Designing a nanobody against a CinA family protein

The target is a CinA family protein from Pseudomonadota.

Target sequence: MLKKNKIKVAVAESCTGGLISYNLTKISGASKYFMTGIVSYSNKSKIELLKVRQRTLTKYGSVSPETCKEMCKNLLKITKSNIAISVTGVAGPDGGTKKKPIGLVYIGICSKKNLEIIKFNFNKKDSIIKKKLFPHISRGID

Starting nanobody, numbered sequentially rather than by an antibody scheme: QVQLQESGGGLVQAGGSLRLSCAASGSDVSIYEMGWYRQAPGKQREFVAISDPDIKGYAGSVKGRFTISRDNAKNTVYLQMNSLEPEDTAVYYCNVDTRTEDYWGQGTQVTVSA

This is the structural model for those sequences.
């Protein structure tokens, strides 16, 4: 997966609460590829730690492709990693709306010249969402 | 103030190609992030592609099929759409993010028939 020499990965999480970073670091040899995991659960932390613009959060919300894009683009620059991954979504059990229901998740994958934003709609409880995201992240990195 | 005019939409069969153009006027936009979004009837607007000086980005659903590019001499951004699918049917909007404001075009219709 990410065991090749010289590829460094950073992760910015929100709704997953550290689960992505945990799963990446429990793999033998994780220190060869894993640099940083940041859990930016609040909007304030997204602004202060990840330099997400207040305007983006006000206009599009924390669960949006625009916020997800800024999280991973900025994480890549801040950490000087080769790949930055961002995850933001509505984990529940509360907080969903009709436009942004519980289970809506965006994943950003960013490298020096490329960005991909992947949308998921999981109609499941919080713990199931966290456990099911990891395979999709691995596939997107490829 | 920036004004954006999209063109190049139309009807195409699945598997076909279209090239959208977005011409900007009122200000030089070469240093700003420009992007494409789309909205199908009854659905929310969704991100399609961005171009800024350092990076090009795509939604996963269009990666490998769509390519964003710029011609700074013409103050214009393009979206080359290949291998079109019926699910790509939407009004496509151009956007410029000037760091302080967003500007949007009126959109161009793309219809992909089976």
């Amino acid at each position: 997966m990410l065991k090749k020499n010289k590829i460094k990965v950073a992760v910015a999480e929100s709704c997953t609460g550290g689960l992505i970073s945990y799963n990446l670091t429990k793999i033998s040899g994780a220190s060869k590829y894993f640099m940083t995991g940041i859990v930016s659960y609040s909007n304030k932390s997204k602004i202060e730690l990840l330099k997400v613009r207040q305007r983006t959060l006000t206009k599009y919300g924390s669960v949006s492709p625009e916020t997800c894009k800024e999280m991973c683009k900025n994480l890549l620059k801040i950490t000087k990693s080769n790949i930055a991954i961002s995850v933001t979504g509505v984990a529940g059990p509360d907080g969903g709306t009709k436009k942004k229901p519980i289970g809506l998740v965006y994943i950003g994958i960013c490298s020096k010249k490329n960005l991909e934003i992947i949308k998921f709609n999981f109609n499941k409880k919080d713990s199931i969402i966290k456990k099911k995201l990891f395979p999709h992240i691995s596939r997107g990195i490829d | 103030q920036v004004q954006l005019q999209e063109s190049g939409g139309g009807l195409v069969q699945a598997g076909g190609s279209l090239r959208l153009s977005c011409a900007a006027s009122g200000s030089d936009v070469s240093i700003y992030e420009m992007g494409w979004y789309r909205q199908a009837p009854g659905k929310q607007r969704e991100f399609v592609a961005i171009s800024d000086p350092d990076i090009k980005g795509y939604a996963g659903s269009v990666k490998g099929r769509f390519t964003i590019s710029r011609d700074n001499a013409k103050n214009t951004v393009y979206l080359q759409m290949n291998s079109l699918e019926p699910e790509d049917t939407a009004v496509y909007y151009c956007n410029v993010d000037t760091r302080t404001e967003d500007y949007w075009g009126q959109g161009t219709q793309v219809t992909v028939s089976a």

All structures and binding outcomes here are computed predictions, not measurements.

What does Tyr58Asn + Arg99His do to the binder? Tyr58, in CDR2, makes backbone-to-backbone hydrogen bonds with the target's strand residues Leu115 and Ile117. Arg99, in CDR3, bonds through its backbone to target Arg55.

Result: The pair is computed to be strongly unfavorable, so the starting design stays. The model cannot place this variant reliably, and neither swap can be blamed alone.

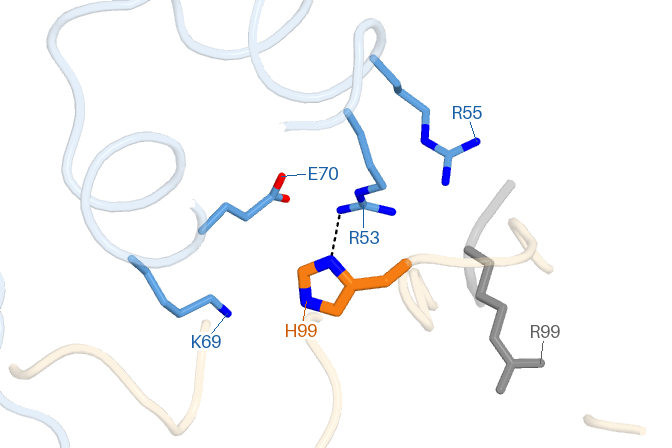
Arg99His, with the old side chain gray, the new one orange, and target Arg53, Arg55, Lys69 and Glu70 blue. Throughout, dashed lines are the polar contacts of just the one model drawn; only those that persist from model to model count as bonds in the text.

How does Asp102Met fare? This CDR3 aspartate forms salt bridges with target Arg55 and Lys59 and a hydrogen bond with target Tyr60.

Result: The design is less likely to bind, by the model, and has no dependable pose. Methionine probably cannot replace those polar contacts.

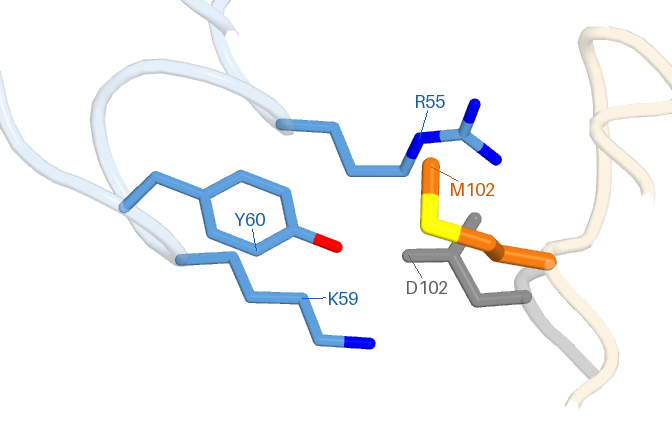
Asp102Met beside target Arg55, Lys59 and Tyr60.

What about Lys56Arg in CDR2? The lysine pairs its backbone with that of target Leu115.

Result: The swap is computed to be favorable and gives the best design so far. Arg56 keeps that bond and adds another to the backbone of target Lys113, while the backbone of binder Arg99 gains one to target Arg53. These are backbone contacts, so the arginine side chain's role is unclear.

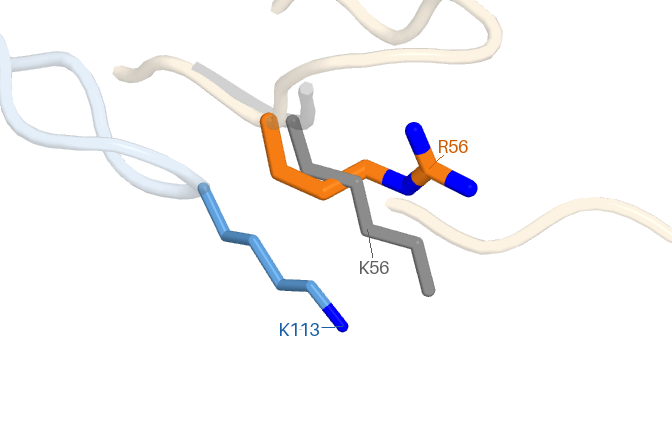
Lys56Arg beside target Lys113.

What happens with Arg99Val? Binder Arg99 now has a backbone bond to target Arg53, with their two positive charges close together.

Result: By the model, binding is far less likely, and no clear pose emerges. Any relief from repulsion is outweighed, perhaps because valine, branched next to the backbone, distorts CDR3.

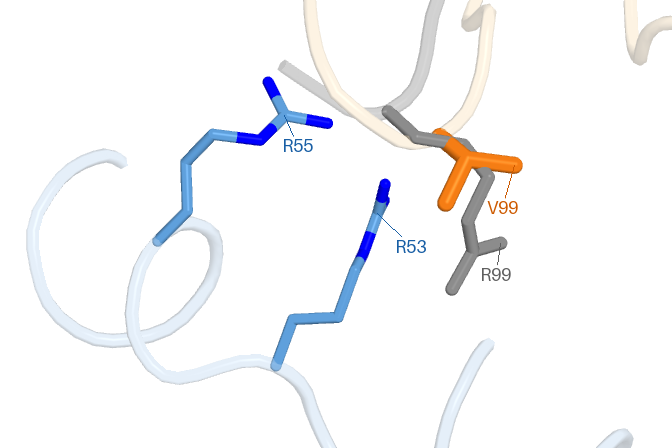
Arg99Val beside target Arg53 and Arg55.

How does CDR2 respond to Gly57Tyr? The glycine only grazes target Leu115.

Result: This swap is computed to be highly unfavorable, leaving the binder's placement uncertain. Gly57 lies between two residues that pair with the target's strand, where a ring probably has no room.

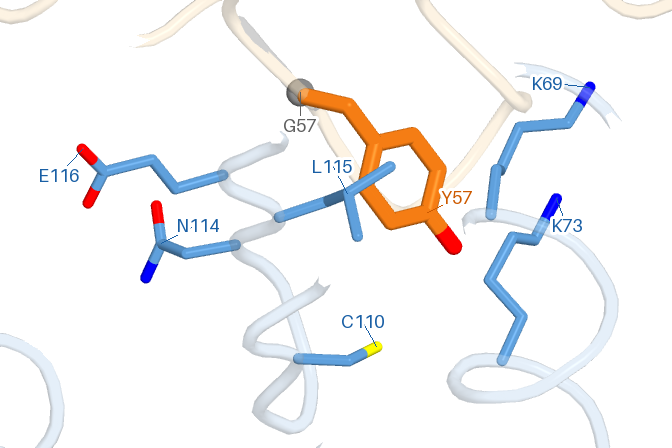
Gly57Tyr overlaid on the earlier pose, near target Lys69, Lys73 and Leu115.

What comes of Glu33Ile + Asp102Tyr? Glu33, in CDR1, rests against target Lys69 and forms salt bridges with it and target Lys73. Asp102 holds the target's Arg55, Lys59 and Tyr60.

Result: The model finds this design much less likely to bind and settles on no pose. Removing two acids from a positive surface is a plausible cause, though their shares cannot be separated.

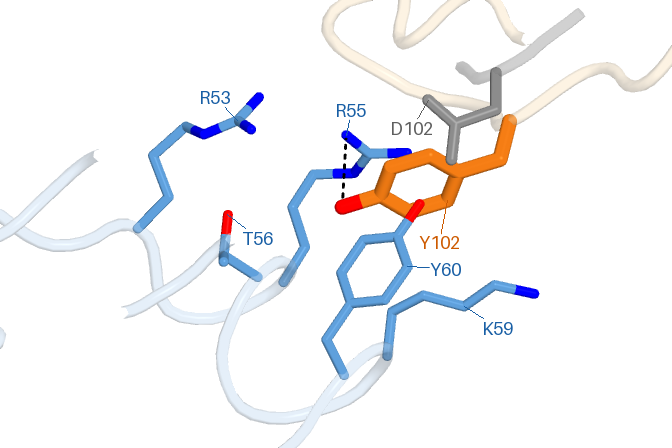
Asp102Tyr beside target Arg55, Lys59 and Tyr60.

What does Gly57Lys do? It puts a flexible, charged side chain where the binder's glycine brushes target Leu115.

Result: Lysine is computed to be strongly unfavorable, with no reliable pose. Two very different side chains have now fared alike, suggesting a need for glycine's small size or backbone freedom.

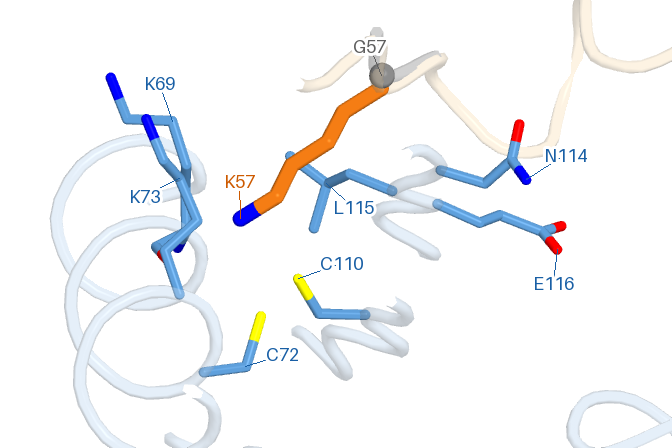
Gly57Lys overlaid on the earlier pose, near target Lys69, Lys73 and Leu115.

How does Asp54Glu + Arg56Lys compare? In CDR2, Asp54 lightly contacts target Lys112 and Lys113, while Arg56 pairs with the backbone of target Lys113 and Leu115.

Result: Predicted binding is about unchanged, and neither swap is kept. Glu54 gains a salt bridge to target Lys77, possibly offsetting the return to lysine. Lys56 makes both backbone bonds, so they do not require arginine.

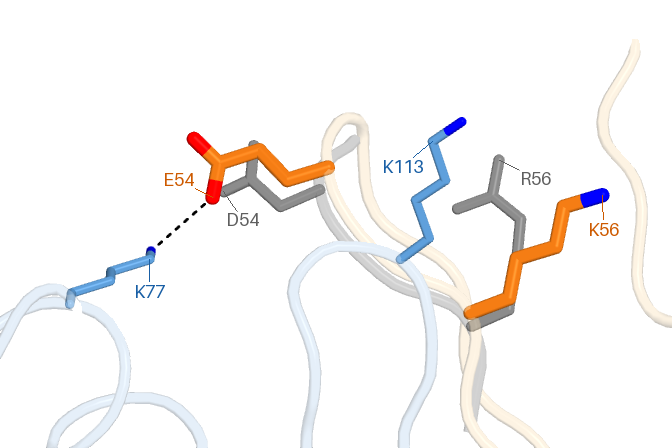
Asp54Glu + Arg56Lys beside target Lys77 and Lys113.

What about Ile55Met? This CDR2 isoleucine lies against target Lys113, Asn114 and Leu115.

Result: The design is more likely to bind, by the model, and Met55 joins Arg56 in the best design so far. It nestles against target Lys73, Cys110 and Lys113. A longer, more flexible nonpolar side chain may fit this spot better.

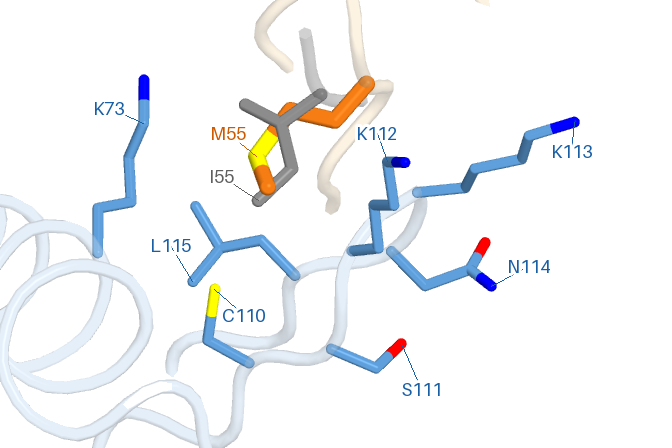
Ile55Met among target Lys73, Cys110, Lys113, Asn114 and Leu115.

What follows from Gly57Met + Asp97Tyr? Gly57 scarcely meets target Leu115, while Asp97, in CDR3, forms salt bridges with target Arg53 and Arg55.

Result: Together they are computed to be highly unfavorable, and the complex is poorly defined. Crowding at binder position 57, lost salt bridges or both could be responsible.

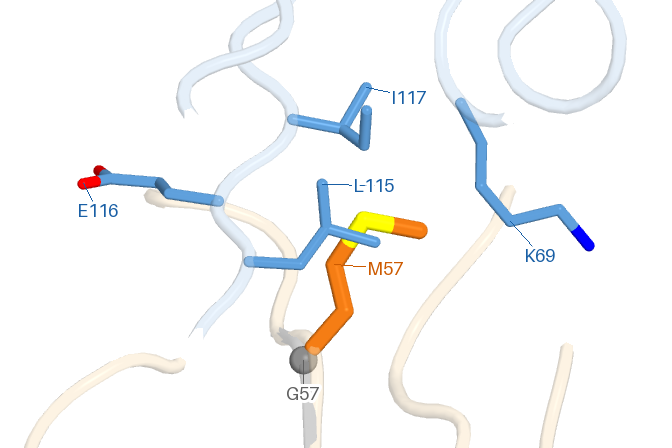
Gly57Met overlaid on the earlier pose, near target Lys69, Leu115 and Ile117.

What does reversing a charge with Arg99Glu do? In the best design so far, Arg99 bonds through its backbone to target Arg55.

Result: The swap is computed to be roughly neutral, so Arg99 stays. Glu99 keeps the bond and adds a salt bridge to target Arg53, without evident benefit. Given the valine trial, a long polar side chain may matter more here than its charge.

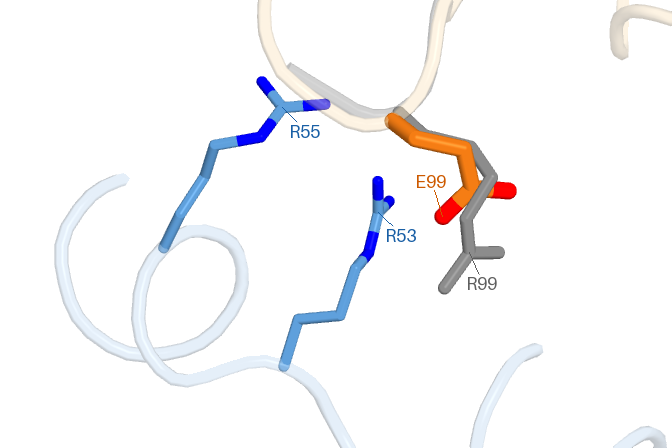
Arg99Glu beside target Arg53 and Arg55.

How does Ile50Pro + Tyr58Asp fare in CDR2? Ile50 leans on target Lys69 and Leu115, and Tyr58 pairs with the backbone of target Leu115 and Ile117.

Result: Binding becomes far less likely, by the model, which offers no trustworthy pose. Proline may disrupt the binder's strand, or the aromatic ring may be needed, but this trial isolates neither.

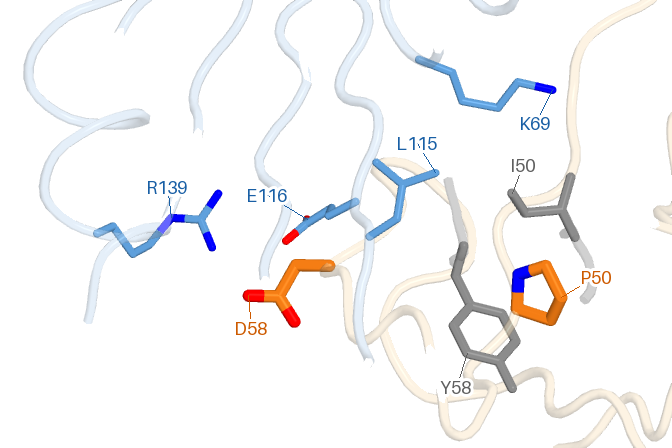
Ile50Pro + Tyr58Asp overlaid on the earlier pose, near target Lys69, Leu115, Glu116 and Arg139.

What happens when Asp97Glu lengthens a binder acid by one carbon? The aspartate bridges target Arg53 and Arg55.

Result: The swap is computed to be strongly unfavorable. Glu97 keeps target Arg53 but trades Arg55 for the target's Lys69 and approaches its Glu70, while binder Thr98 gains a backbone bond to target Arg55. The extra reach seems to carry the charge away from the arginine pair and toward another acid.

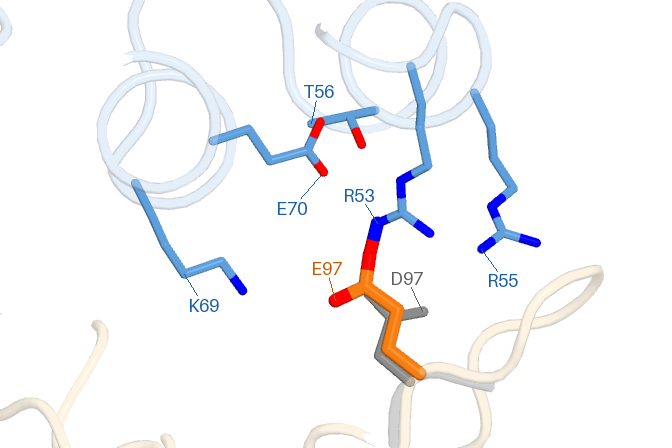
Asp97Glu among target Arg53, Arg55, Lys69 and Glu70.

What about Asp52Tyr + Asp102Asn? Asp52, in CDR2, forms a salt bridge with target Lys73, and Asp102 engages target Arg55, Lys59 and Tyr60.

Result: By the model, this design is much less likely to bind. Tyr52 hydrogen-bonds to target Lys69 and rests on target Lys73, but Asn102 hardly reaches the aspartate's partners. Binder Met55 gains packing against target Asn114 and Leu115, while binder Glu33 loses its bridge to target Lys73 and binder Ile50 its packing against target Lys69. The lost salt bridges probably outweigh the gains.

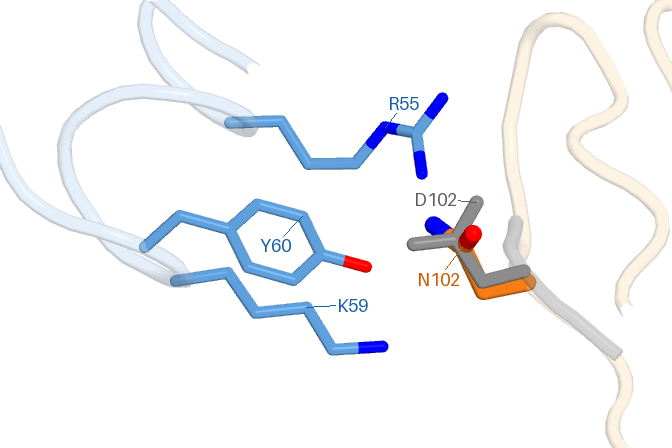
Asp102Asn beside target Arg55, Lys59 and Tyr60.

How does Asp102Ile compare? It replaces the same binder acid, the partner of target Arg55, Lys59 and Tyr60.

Result: Isoleucine is computed to be unfavorable. It sits against target Tyr60 but makes no salt bridges, which suggests, as methionine did, that nonpolar bulk cannot stand in for the charge.

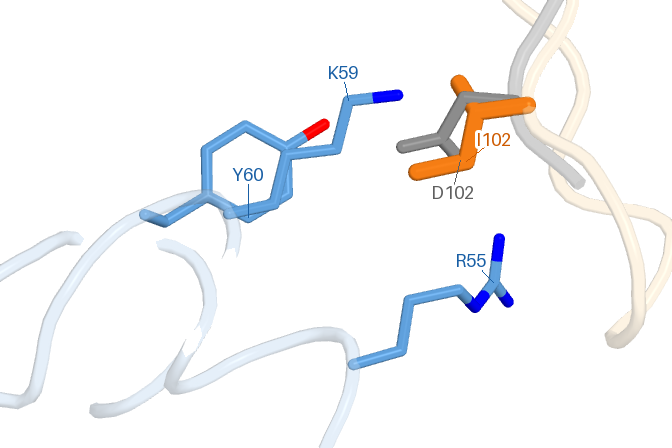
Asp102Ile beside target Arg55, Lys59 and Tyr60.

What does Asp54Glu + Asp102Glu do? Asp54 skims target Lys112 and Lys113, while Asp102 bridges target Arg55 and Lys59 and hydrogen-bonds to target Tyr60.

Result: The pair is computed to be favorable, and both swaps carry forward. Glu54 only brushes target Lys77, Lys112 and Lys113. Glu102 loses the bridge to target Arg55 but keeps the other two bonds and adds packing against target Tyr60. Retaining charge while adding contact may help, though either swap could supply the gain.

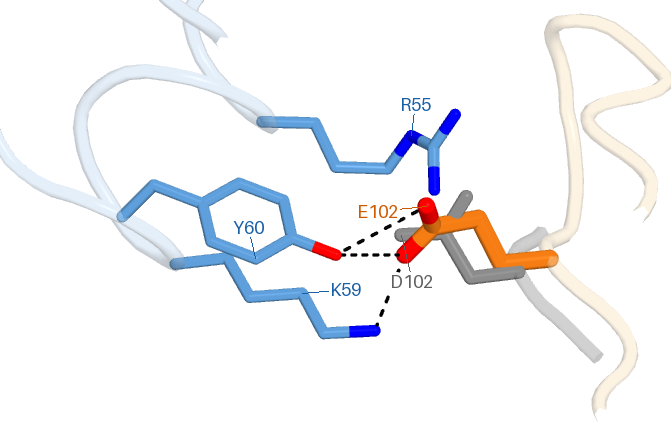
Asp102Glu beside target Arg55, Lys59 and Tyr60.

What comes of Glu54Tyr + Met55Gln? Glu54 lies loosely by those three target lysines, and Met55 presses against target Lys73, Lys113, Asn114 and Leu115.

Result: The model rates binding as far less likely. Tyr54 makes little contact. Gln55 hydrogen-bonds to the backbone of target Ser111 and lies against target Lys112 and Lys113. Losing methionine's packing may be the cause, but the lost negative charge could also count.

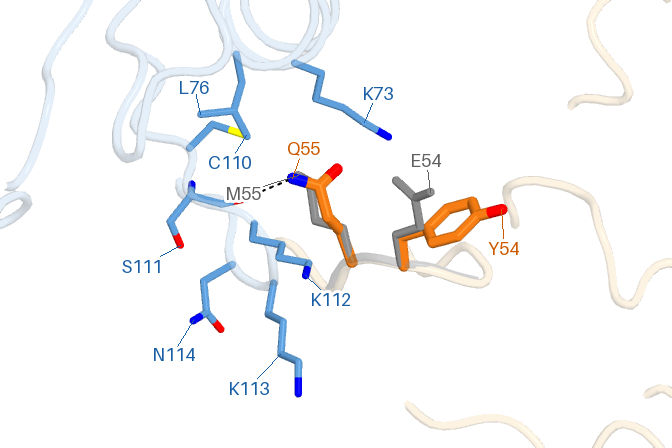
Glu54Tyr + Met55Gln near target Lys73, Ser111, Lys112 and Lys113.

What happens with Ile50Val? It trims one carbon from a binder side chain that rests against target Lys69 and Leu115.

Result: The design is more likely to bind, by the model, and the swap is kept. Val50 only grazes those residues, but Tyr37 in the binder's framework now hydrogen-bonds to target Glu66 and packs against it. The smaller side chain may let the neighboring surfaces settle closer.

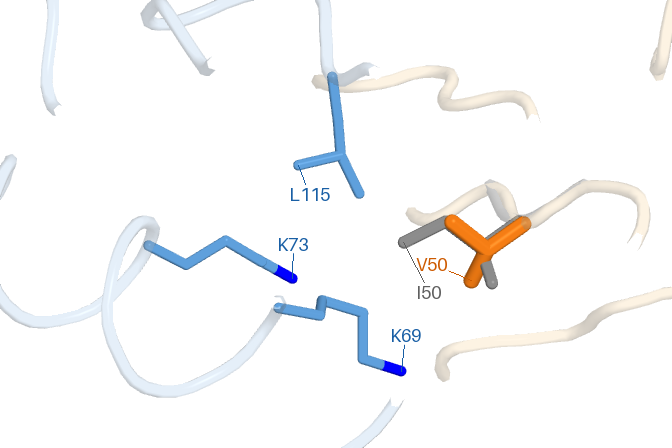
Ile50Val beside target Lys69, Lys73 and Leu115.

The best design overall carries Ile50Val + Asp54Glu + Ile55Met + Lys56Arg + Asp102Glu. By the model, it is far more likely to bind than the starting nanobody, and its interface is predicted with confidence.

Final sequence: QVQLQESGGGLVQAGGSLRLSCAASGSDVSIYEMGWYRQAPGKQREFVAVSDPEMRGYAGSVKGRFTISRDNAKNTVYLQMNSLEPEDTAVYYCNVDTRTEEYWGQGTQVTVSA

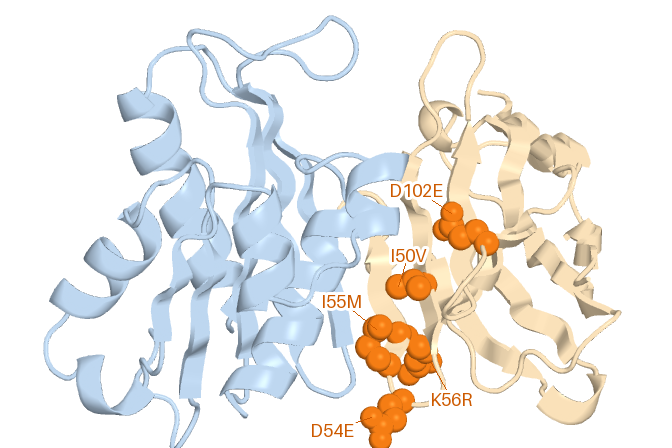
The final complex, with the target pale blue, the binder pale orange, and side chains that differ from the start as orange spheres.

The predictions favor a binder that meets this target's positive charges with well-placed acids. Binder Glu33 and Asp52 serve the target's Lys69 and Lys73 patch, binder Asp97 bridges target Arg53 and Arg55, and binder Glu102 engages target Lys59 and Tyr60. Reach matters: position 97 prefers the shorter aspartate, while 102 accepts either acid.

They also favor pairing the backbone of binder Arg56, Tyr58 and Gly60 with target Lys113, Leu115 and Ile117, alongside glycine at binder position 57, methionine at 55 and the smaller valine at 50. The framework adds contacts that no swap tests directly: Tyr37 with target Glu66, Gln44 with target Lys99, Phe47 with target Pro65 and Ile117, and Lys63 with target Glu116.

In the binder, the predictions argue against large side chains at 57, valine at 99 and nonpolar residues at 102. Replacing Tyr58, removing the acids at 33, 52, 54 or 97, and introducing Pro50 or Gln55 also look risky, though that evidence comes only from paired swaps.